# Substitutions in a minibinder against a bacterial zinc-finger protein

The target was a bacterial transcription factor zinc-finger domain-containing protein, or possibly one domain of it.

Target sequence: MNKRMKMCPACQQGYLYHSKPKYLHDEIILCDECDAVWLKGMNIFYGEYEKDFYSYVPFMESQGITSECIWEGDLFDHPYYEDENSNDMD

Starting binder: NSAIERAIIKKNYEQLVNRVKRLEIKVKKIDEKELIEDFEKLAEKFEDVKKVYNSKGLNSFSDRIELKDKAKNVSILLDELFEVVKEKELKKQ

Predicted complex (target, then binder):
């Protein structure tokens, strides 16, 4: 399988992963280098004045998860690929 | 201006913390002795950044300059180690 990992549009250095933080009920999409986070169903892009993404620590705090707990779990559970949204069966 | 500068420094510091933690997770997963040793050297320099950030309160221009210099050095090491990690992850695929 020659699927391509999706490069993070925010930092253009890291790659996106499906993430399963231990205390978060929902899975999220995050960059493996910077703090960019997208929720499932969001359009994954980076706008100049409009951020269609979250910052990891403030997002986790808004969900009631703080301190070292935000780093627990499968943060990089599996890669997010370039064409995932077009191939998803739901 | 000083309030704006401190806010930028705080945001950059928080991003640095995030990058170090993400690198740590990947380095431990790869579990190679030389890579772990390189990360530990980076982590020691990052501890110096944390000490400056927490103990001085960013009240003076010289404190903010010291923090920026130390944080920049850690950021360079982060860039280098993330590239090594990416290469190793590609070889495993």
């Amino acid at each position: 399988m020659n699927k391509r990992m999706k490069m993070c549009p925010a930092c253009q250095q890291g790659y996106l992963y499906h993430s399963k933080p231990k205390y978060l009920h929902d899975e999220i999409i995050l960059c493996d280098e910077c703090d960019a986070v997208w929720l499932k169903g969001m359009n994954i892009f980076y706008g100049e004045y409009e951020k269609d993404f979250y910052s990891y620590v403030p997002f986790m705090e808004s969900q009631g998860i703080t301190s070292e707990c935000i780093w627990e779990g499968d943060l990089f559970d599996h890669p997010y690929y370039e064409d995932e949204n077009s191939n998803d069966m739901d | 201006n000083s309030a704006i500068e401190r806010a930028i420094i705080k945001k950059n510091y928080e991003q640095l913390v995030n990058r170090v933690k993400r690198l740590e997770i990947k380095v431990k997963k790869i579990d190679e002795k030389e890579l772990i040793e390189d990360f530990e050297k980076l982590a020691e320099k990052f501890e110096d950044v944390k000490k400056v950030y927490n103990s001085k309160g960013l009240n003076s221009f010289s404190d903010r300059i010291e923090l920026k210099d130390k944080a920049k050095n850690v950021s360079i090491l982060l860039d280098e180690l993330f590239e090594v990690v990416k290469e190793k992850e590609l070889k495993k695929q």

Nothing here was measured: all structures and outcomes are computed predictions.

## 1. R19N/K21R

The first mutant changed Arg19 and Lys21 in helix 1 of the starting binder, which had no reliable placement on the target. It ranked about the same and was no more clearly docked, so the starting design remained the parent.

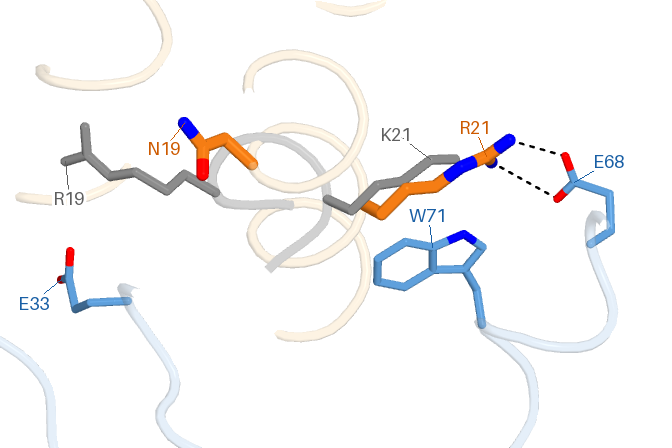
R19N/K21R beside target Glu33, Glu68 and Trp71, with old side chains gray, new ones orange and target residues blue. Here and below, any dashes link polar atoms that lie close in one sampled model; a bond that most other predictions lack is treated as absent in the text.

## 2. L90F

Binder Leu90 in helix 3, with no assignable contacts, became phenylalanine. The substitution was predicted to be harmless, but brought no gain and was not kept. The ring found no lasting partner on the target.

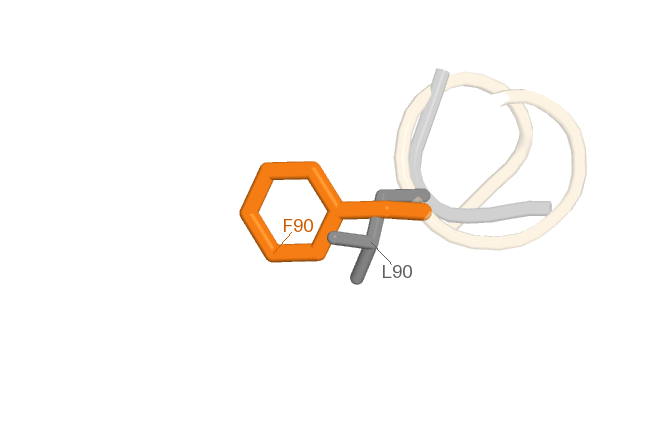
L90F, with no target residue near enough to draw.

## 3. R19Q/E89K

Glutamine replaced Arg19 and lysine replaced helix 3's Glu89 in the still unplaced binder. The pair was computed to be unfavorable and was dropped. With the mutant's placement also uncertain, contacts could not explain why.

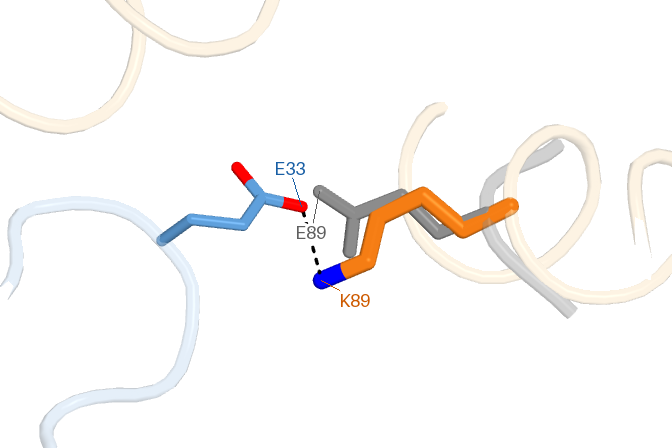
E89K near target Glu33, with the parent laid onto the mutant's pose.

## 4. N12A/D31E

Binder Asn12 in helix 1 and Asp31 in a loop, both without known partners, changed together. The ranking hardly moved, and the parent stayed. Neither new side chain touched the target consistently.

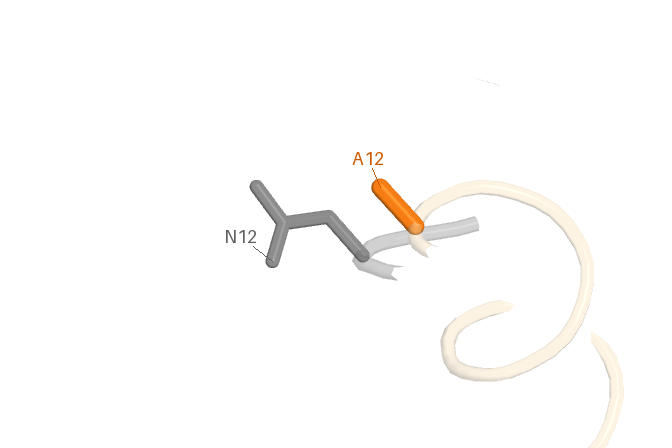
N12A, with no target residue in drawing range.

## 5. D79P

Proline replaced binder Asp79 in helix 3, whose contacts were undefined. This was computed to be neutral and was not retained. Proline usually disrupts helices, but with neither design reliably docked, there may have been little to lose.

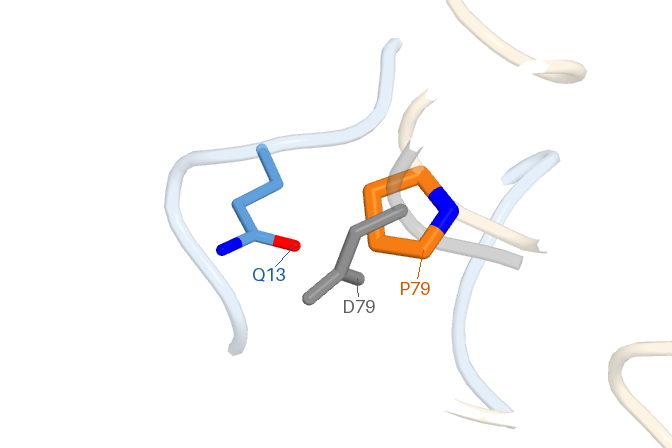
D79P beside target Gln13.

## 6. K86H

Binder Lys86, also in helix 3 and without assignable partners, became histidine. The mutant ranked far better and became the parent.

The binder now had a defined position, with His86 lying against target Tyr15 and Asp32 and hydrogen-bonding to the latter. A compact ring that offers both a flat face and a polar nitrogen probably suited this spot better than a long, flexible lysine.

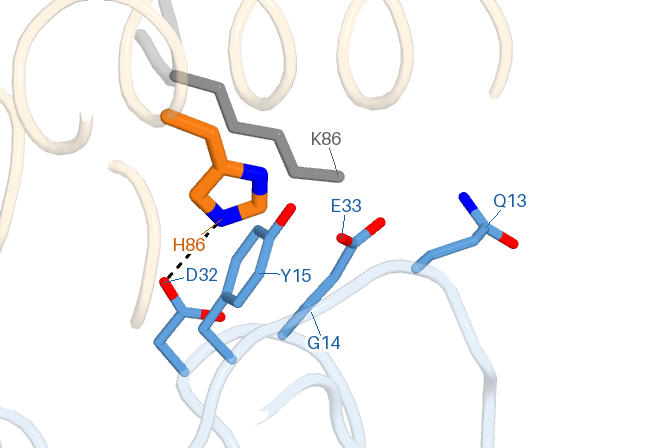
K86H among target Gln13, Gly14, Tyr15, Asp32 and Glu33.

## 7. R22I/H86Y

Isoleucine replaced binder Arg22, and tyrosine replaced His86. From helix 1, the arginine had hydrogen-bonded to the target backbone at Cys31 and Cys34, formed a salt bridge with Asp35, and rested against Asp32, Glu33, Trp71 and Phe76. The histidine had engaged target Tyr15 and Asp32.

The pair was predicted to be very harmful and was rejected. Reliable docking vanished. Isoleucine cannot supply arginine's polar bonds, and tyrosine may have been too large, but their effects were not separated.

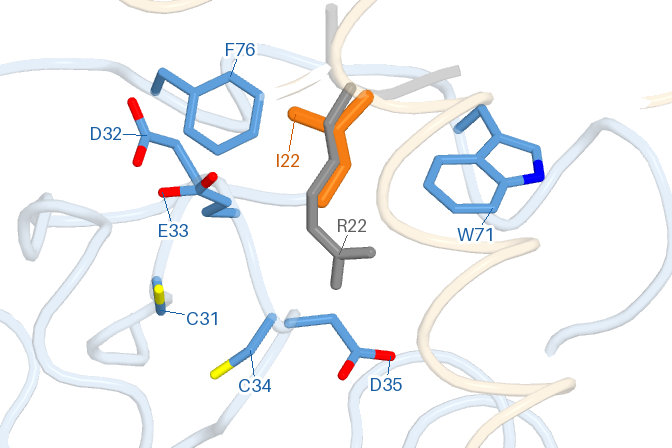
R22I beside target Cys31 through Asp35, Trp71 and Phe76.

## 8. N12D/H86K

Binder Asn12, which had no regular partner, became aspartate, while His86, on target Tyr15 and Asp32, reverted to lysine. This mutant ranked far worse and was discarded.

Lys86 still touched target Tyr15, but traded Asp32 for a hydrogen bond to the Gln13 backbone and a salt bridge with Glu33. Binder Lys29 switched from the target's Phe76 backbone to Asp77, and binder Leu90 left target Met5. Given mutant 6, losing histidine was the likelier cause.

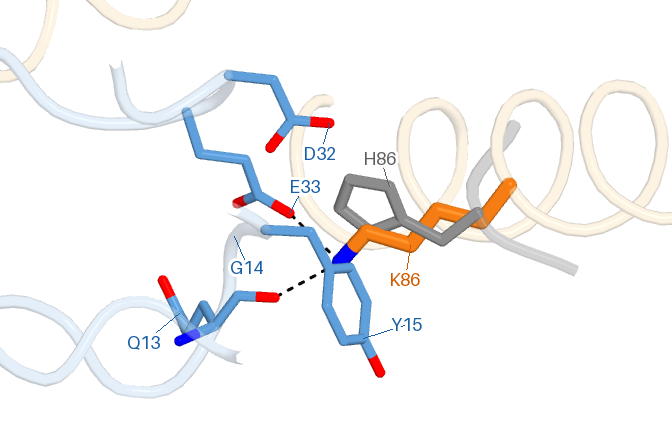
H86K with target Gln13, Tyr15, Asp32 and Glu33.

## 9. L90F

Phenylalanine again replaced binder Leu90, which now rested on target Met5. The substitution was computed to be neutral, leaving the parent in place. Phe90 held no persistent contact, while binder His86 gained one with target Glu33. The Met5 contact therefore seemed dispensable.

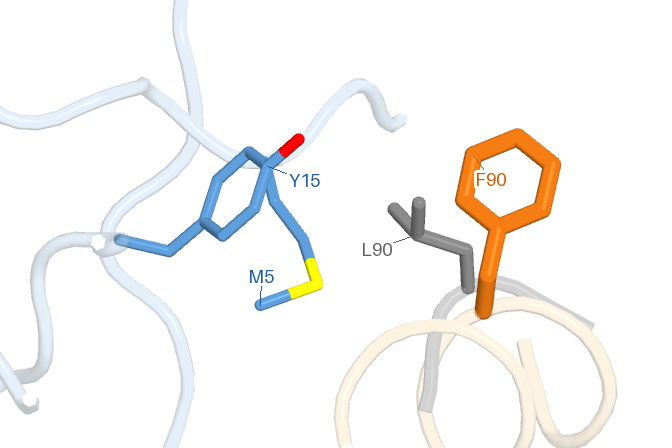
L90F near target Met5 and Tyr15.

## 10. K29R/Q93K

Binder Lys29 in helix 1 had hydrogen-bonded to the backbone of target Phe76, and the binder's terminal Gln93 had grazed target Lys3, Met5 and Tyr81. Replacing them with arginine and lysine was predicted to be harmless, though the pair was not adopted.

Arg29 formed a salt bridge with target Asp77 instead, and Lys93 had no stable partner. One polar interaction may simply have compensated for another.

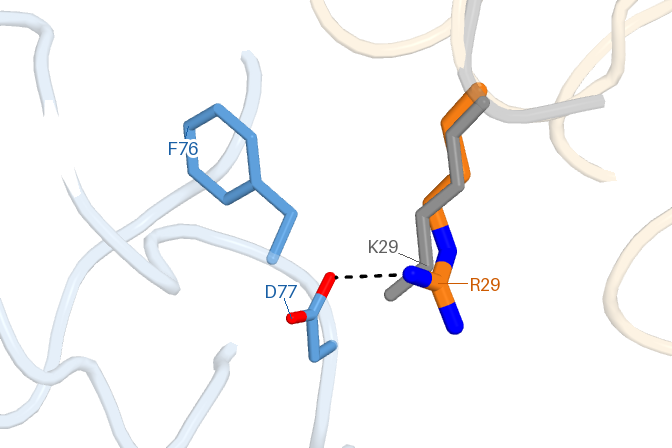
K29R beside target Phe76 and Asp77.

## 11. I25A/F82L

Two hydrophobic binder residues were made smaller: Ile25 in helix 1, which lay against target Trp71 and Phe76, and Phe82 in helix 3, which lay against target Glu33. The result was computed to be strongly unfavorable, so the parent stood.

Ala25 reached only Phe76, Leu82 still met Glu33, and binder Arg22 gained a hydrogen bond to the target's Glu33 backbone. Poorer coverage of Trp71 was a plausible cause, although removing the ring at 82 could also have mattered.

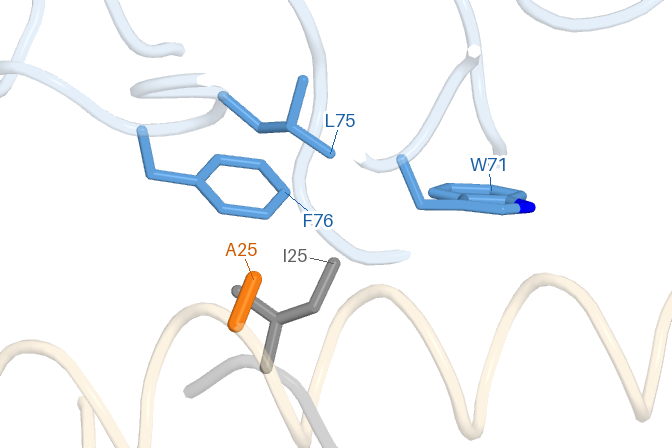
I25A facing target Trp71, Leu75 and Phe76.

## 12. R22E/K91I

Glutamate reversed the charge of binder Arg22, the partner of target Asp35 and its neighbors, while isoleucine replaced Lys91, an unengaged residue in helix 3. Ranking far worse, the mutant was set aside.

It could no longer be placed with confidence. Repulsion between Glu22 and the target's acidic Asp32, Glu33 and Asp35 was a likely reason, though K91I was not tested alone.

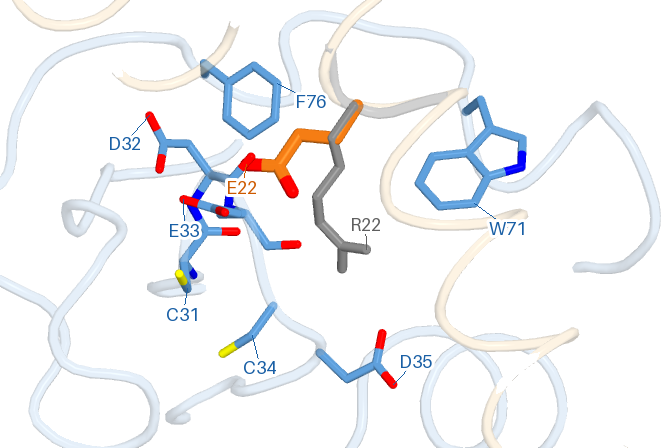
R22E laid onto the parent's pose, near target Cys31 through Asp35, Trp71 and Phe76.

## 13. E32D/F46N

The binder's own Glu32, in a loop, became aspartate, and its Phe46 in helix 2 became asparagine. Neither had consistently touched the target. The mutant ranked better, and both substitutions were carried forward.

The new residues were equally unengaged. Elsewhere, binder His86 gained contact with target Glu33, and binder Lys21 lost its salt bridge to target Glu68. These shifts did not clearly explain the gain.

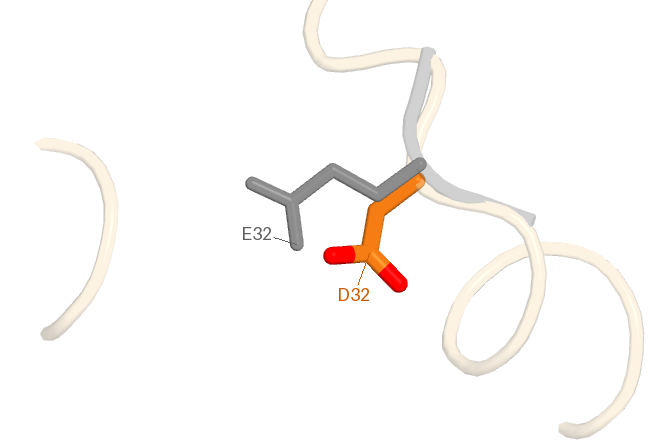
Binder substitution E32D, with no target residue close enough to show.

## 14. D32E/H86K

Binder Asp32, which lacked a target partner, reverted to glutamate. Binder His86, which touched target Tyr15, Asp32 and Glu33, reverted to lysine. Together they were predicted to be very harmful and were not kept.

Lys86 repeated its arrangement from mutant 8, again without target Asp32. New contacts from binder Asn18, Arg22 and Lys26 to target Asp35, Cys31 and Tyr17, respectively, did not compensate. The repetition suggested that histidine's fit was worth more than lysine's salt bridge.

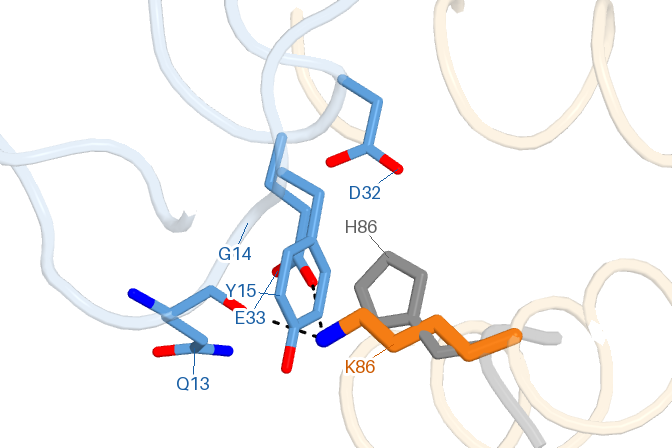
H86K amid target Gln13, Gly14, Tyr15, Asp32 and Glu33.

## 15. N18I/F82Q

Binder Asn18, lying on target Trp71 from helix 1, became isoleucine, and binder Phe82, on target Asp32 and Glu33, became glutamine. The combination was computed to be highly unfavorable and was dropped.

No dependable placement remained. A branched hydrophobic residue may have fitted poorly at 18, or glutamine may have lacked the broad surface of the ring at 82.

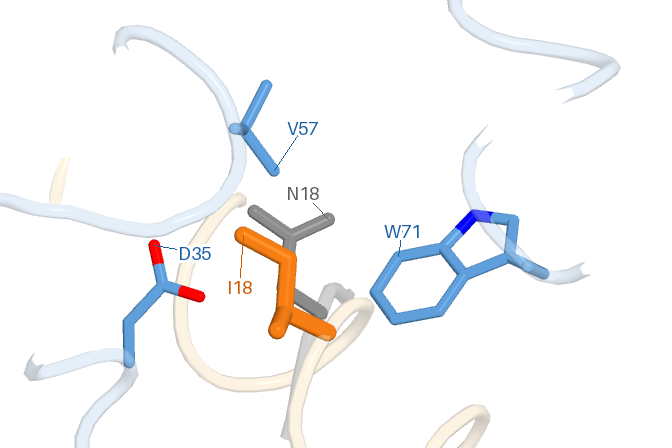
N18I near target Asp35, Val57 and Trp71.

## 16. K11E/L90F

Glutamate replaced binder Lys11, which had no regular partner from its place in helix 1, and phenylalanine replaced Leu90, which only brushed target Met5. The pair was predicted to be helpful, and this mutant became the parent.

Neither new residue held on to the target, so contacts gave no explanation. L90F alone had been neutral in earlier parents, which hinted at K11E or the combination without proving either.

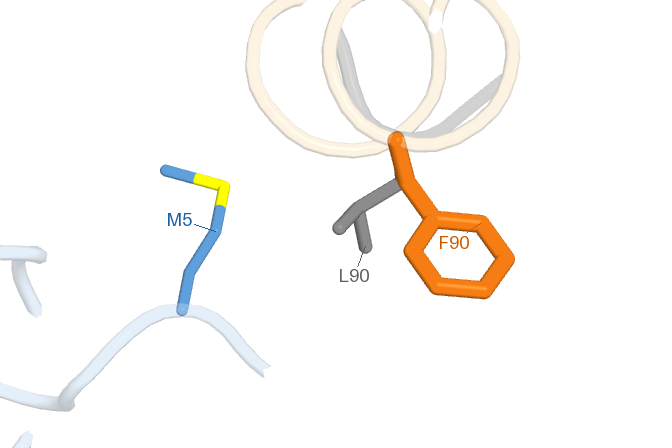
L90F beside target Met5.

## 17. K21R/R22S

Binder Lys21, once more paired with target Glu68 and lying on Trp71, became arginine. Binder Arg22, which bridged to target Asp35 and touched Asp32, Glu33, Trp71 and Phe76, became serine. The mutant ranked far worse, and the parent was retained.

Arg21 preserved the lysine's contacts, whereas Ser22 kept only Phe76. The loss probably arose at 22, where serine offered neither reach nor charge.

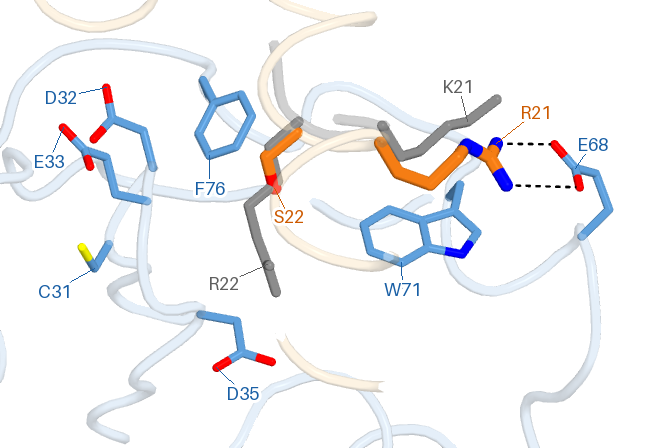
K21R/R22S with target Asp32, Glu33, Asp35, Glu68, Trp71 and Phe76.

## 18. R22K/E89L

Lysine replaced binder Arg22 between the target's acidic loop and aromatic residues. Leucine replaced binder Glu89, which had hydrogen-bonded to target Tyr17 while sitting near the similarly charged Asp32. The pair was computed to be unfavorable and was not adopted.

Lys22 kept the packing contacts and bonded to the target's Cys31 and Cys34 backbone, but lacked the Asp35 salt bridge. Leu89 merely skimmed Tyr17, and binder Lys29 gained a salt bridge to target Asp77. Either lost polar interaction could have accounted for the decline.

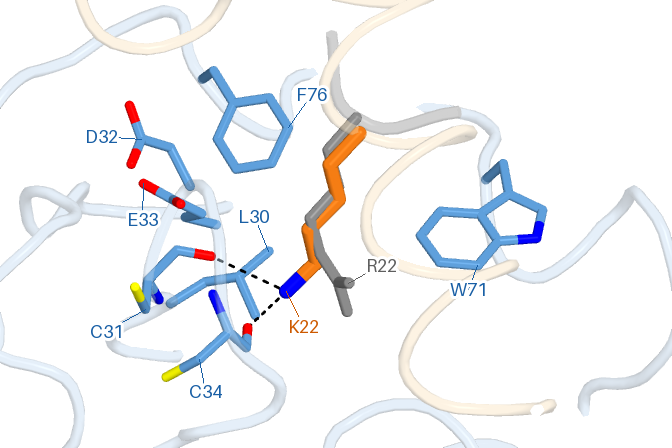
R22K beside target Leu30 through Cys34, Trp71 and Phe76.

## 19. K50V

Valine replaced binder Lys50, a helix 2 residue without sustained target contact. The mutant ranked level with the parent and was not kept. Val50 was also uninvolved in the interface, which probably explained the tolerance.

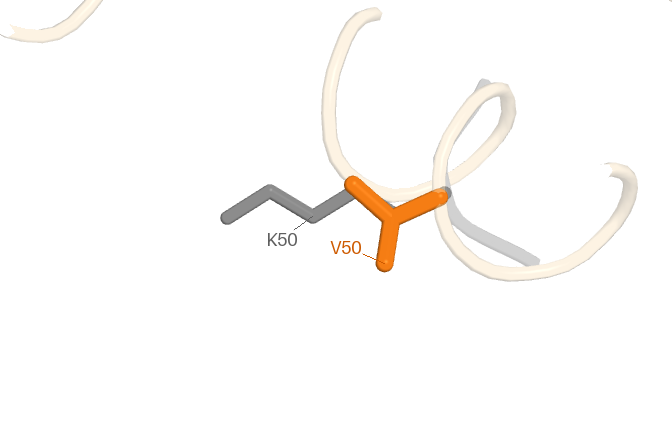
K50V, with no target residue near enough to appear.

## What the predictions favor

The best design was mutant 16, carrying K11E/E32D/F46N/K86H/L90F. It ranked far better than the start and had a confidently predicted interface.

Final binder: NSAIERAIIKENYEQLVNRVKRLEIKVKKIDDKELIEDFEKLAEKNEDVKKVYNSKGLNSFSDRIELKDKAKNVSILLDELFEVVHEKEFKKQ

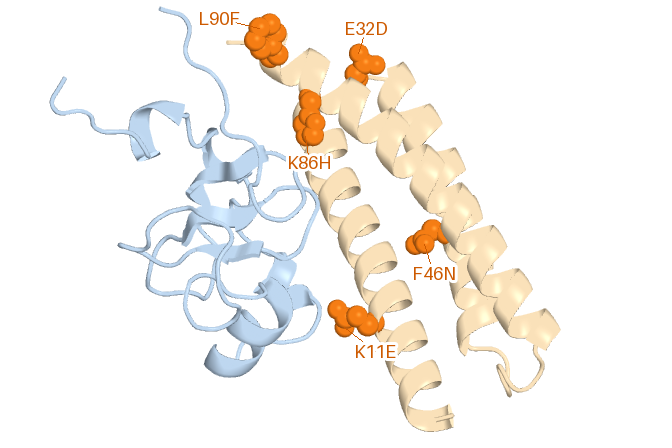
The final complex, with the target pale blue, the binder pale orange and side chains that differ from the start as orange spheres.

The predictions favor a binder whose helices 1 and 3 cover the target's acidic loop, at Asp32, Glu33 and Asp35, together with nearby aromatic residues. The clearest preference is for histidine at binder position 86, lying on target Tyr15 and hydrogen-bonding to Asp32. Arginine at 22 also appears central, combining a salt bridge to target Asp35 with packing against Trp71 and Phe76. Every mutant that replaced it ranked worse, although each carried a second substitution.

Paired substitutions more tentatively support a bulky hydrophobic residue at binder position 25, an aromatic ring at 82, asparagine at 18, and a hydrogen-bonding partner for target Tyr17 at 89. In the final model, binder Arg19, Lys21 and Lys26 add salt bridges to target Glu33, Glu68 and Asp32, respectively. Binder position 29 appears to accept lysine or arginine.

The predictions argue against lysine at binder position 86, short, uncharged or acidic residues at 22, and shrinking 25 and 82 together. Positive charge alone seems insufficient for this acidic surface: the favored side chains also match it in shape and hydrogen bonding.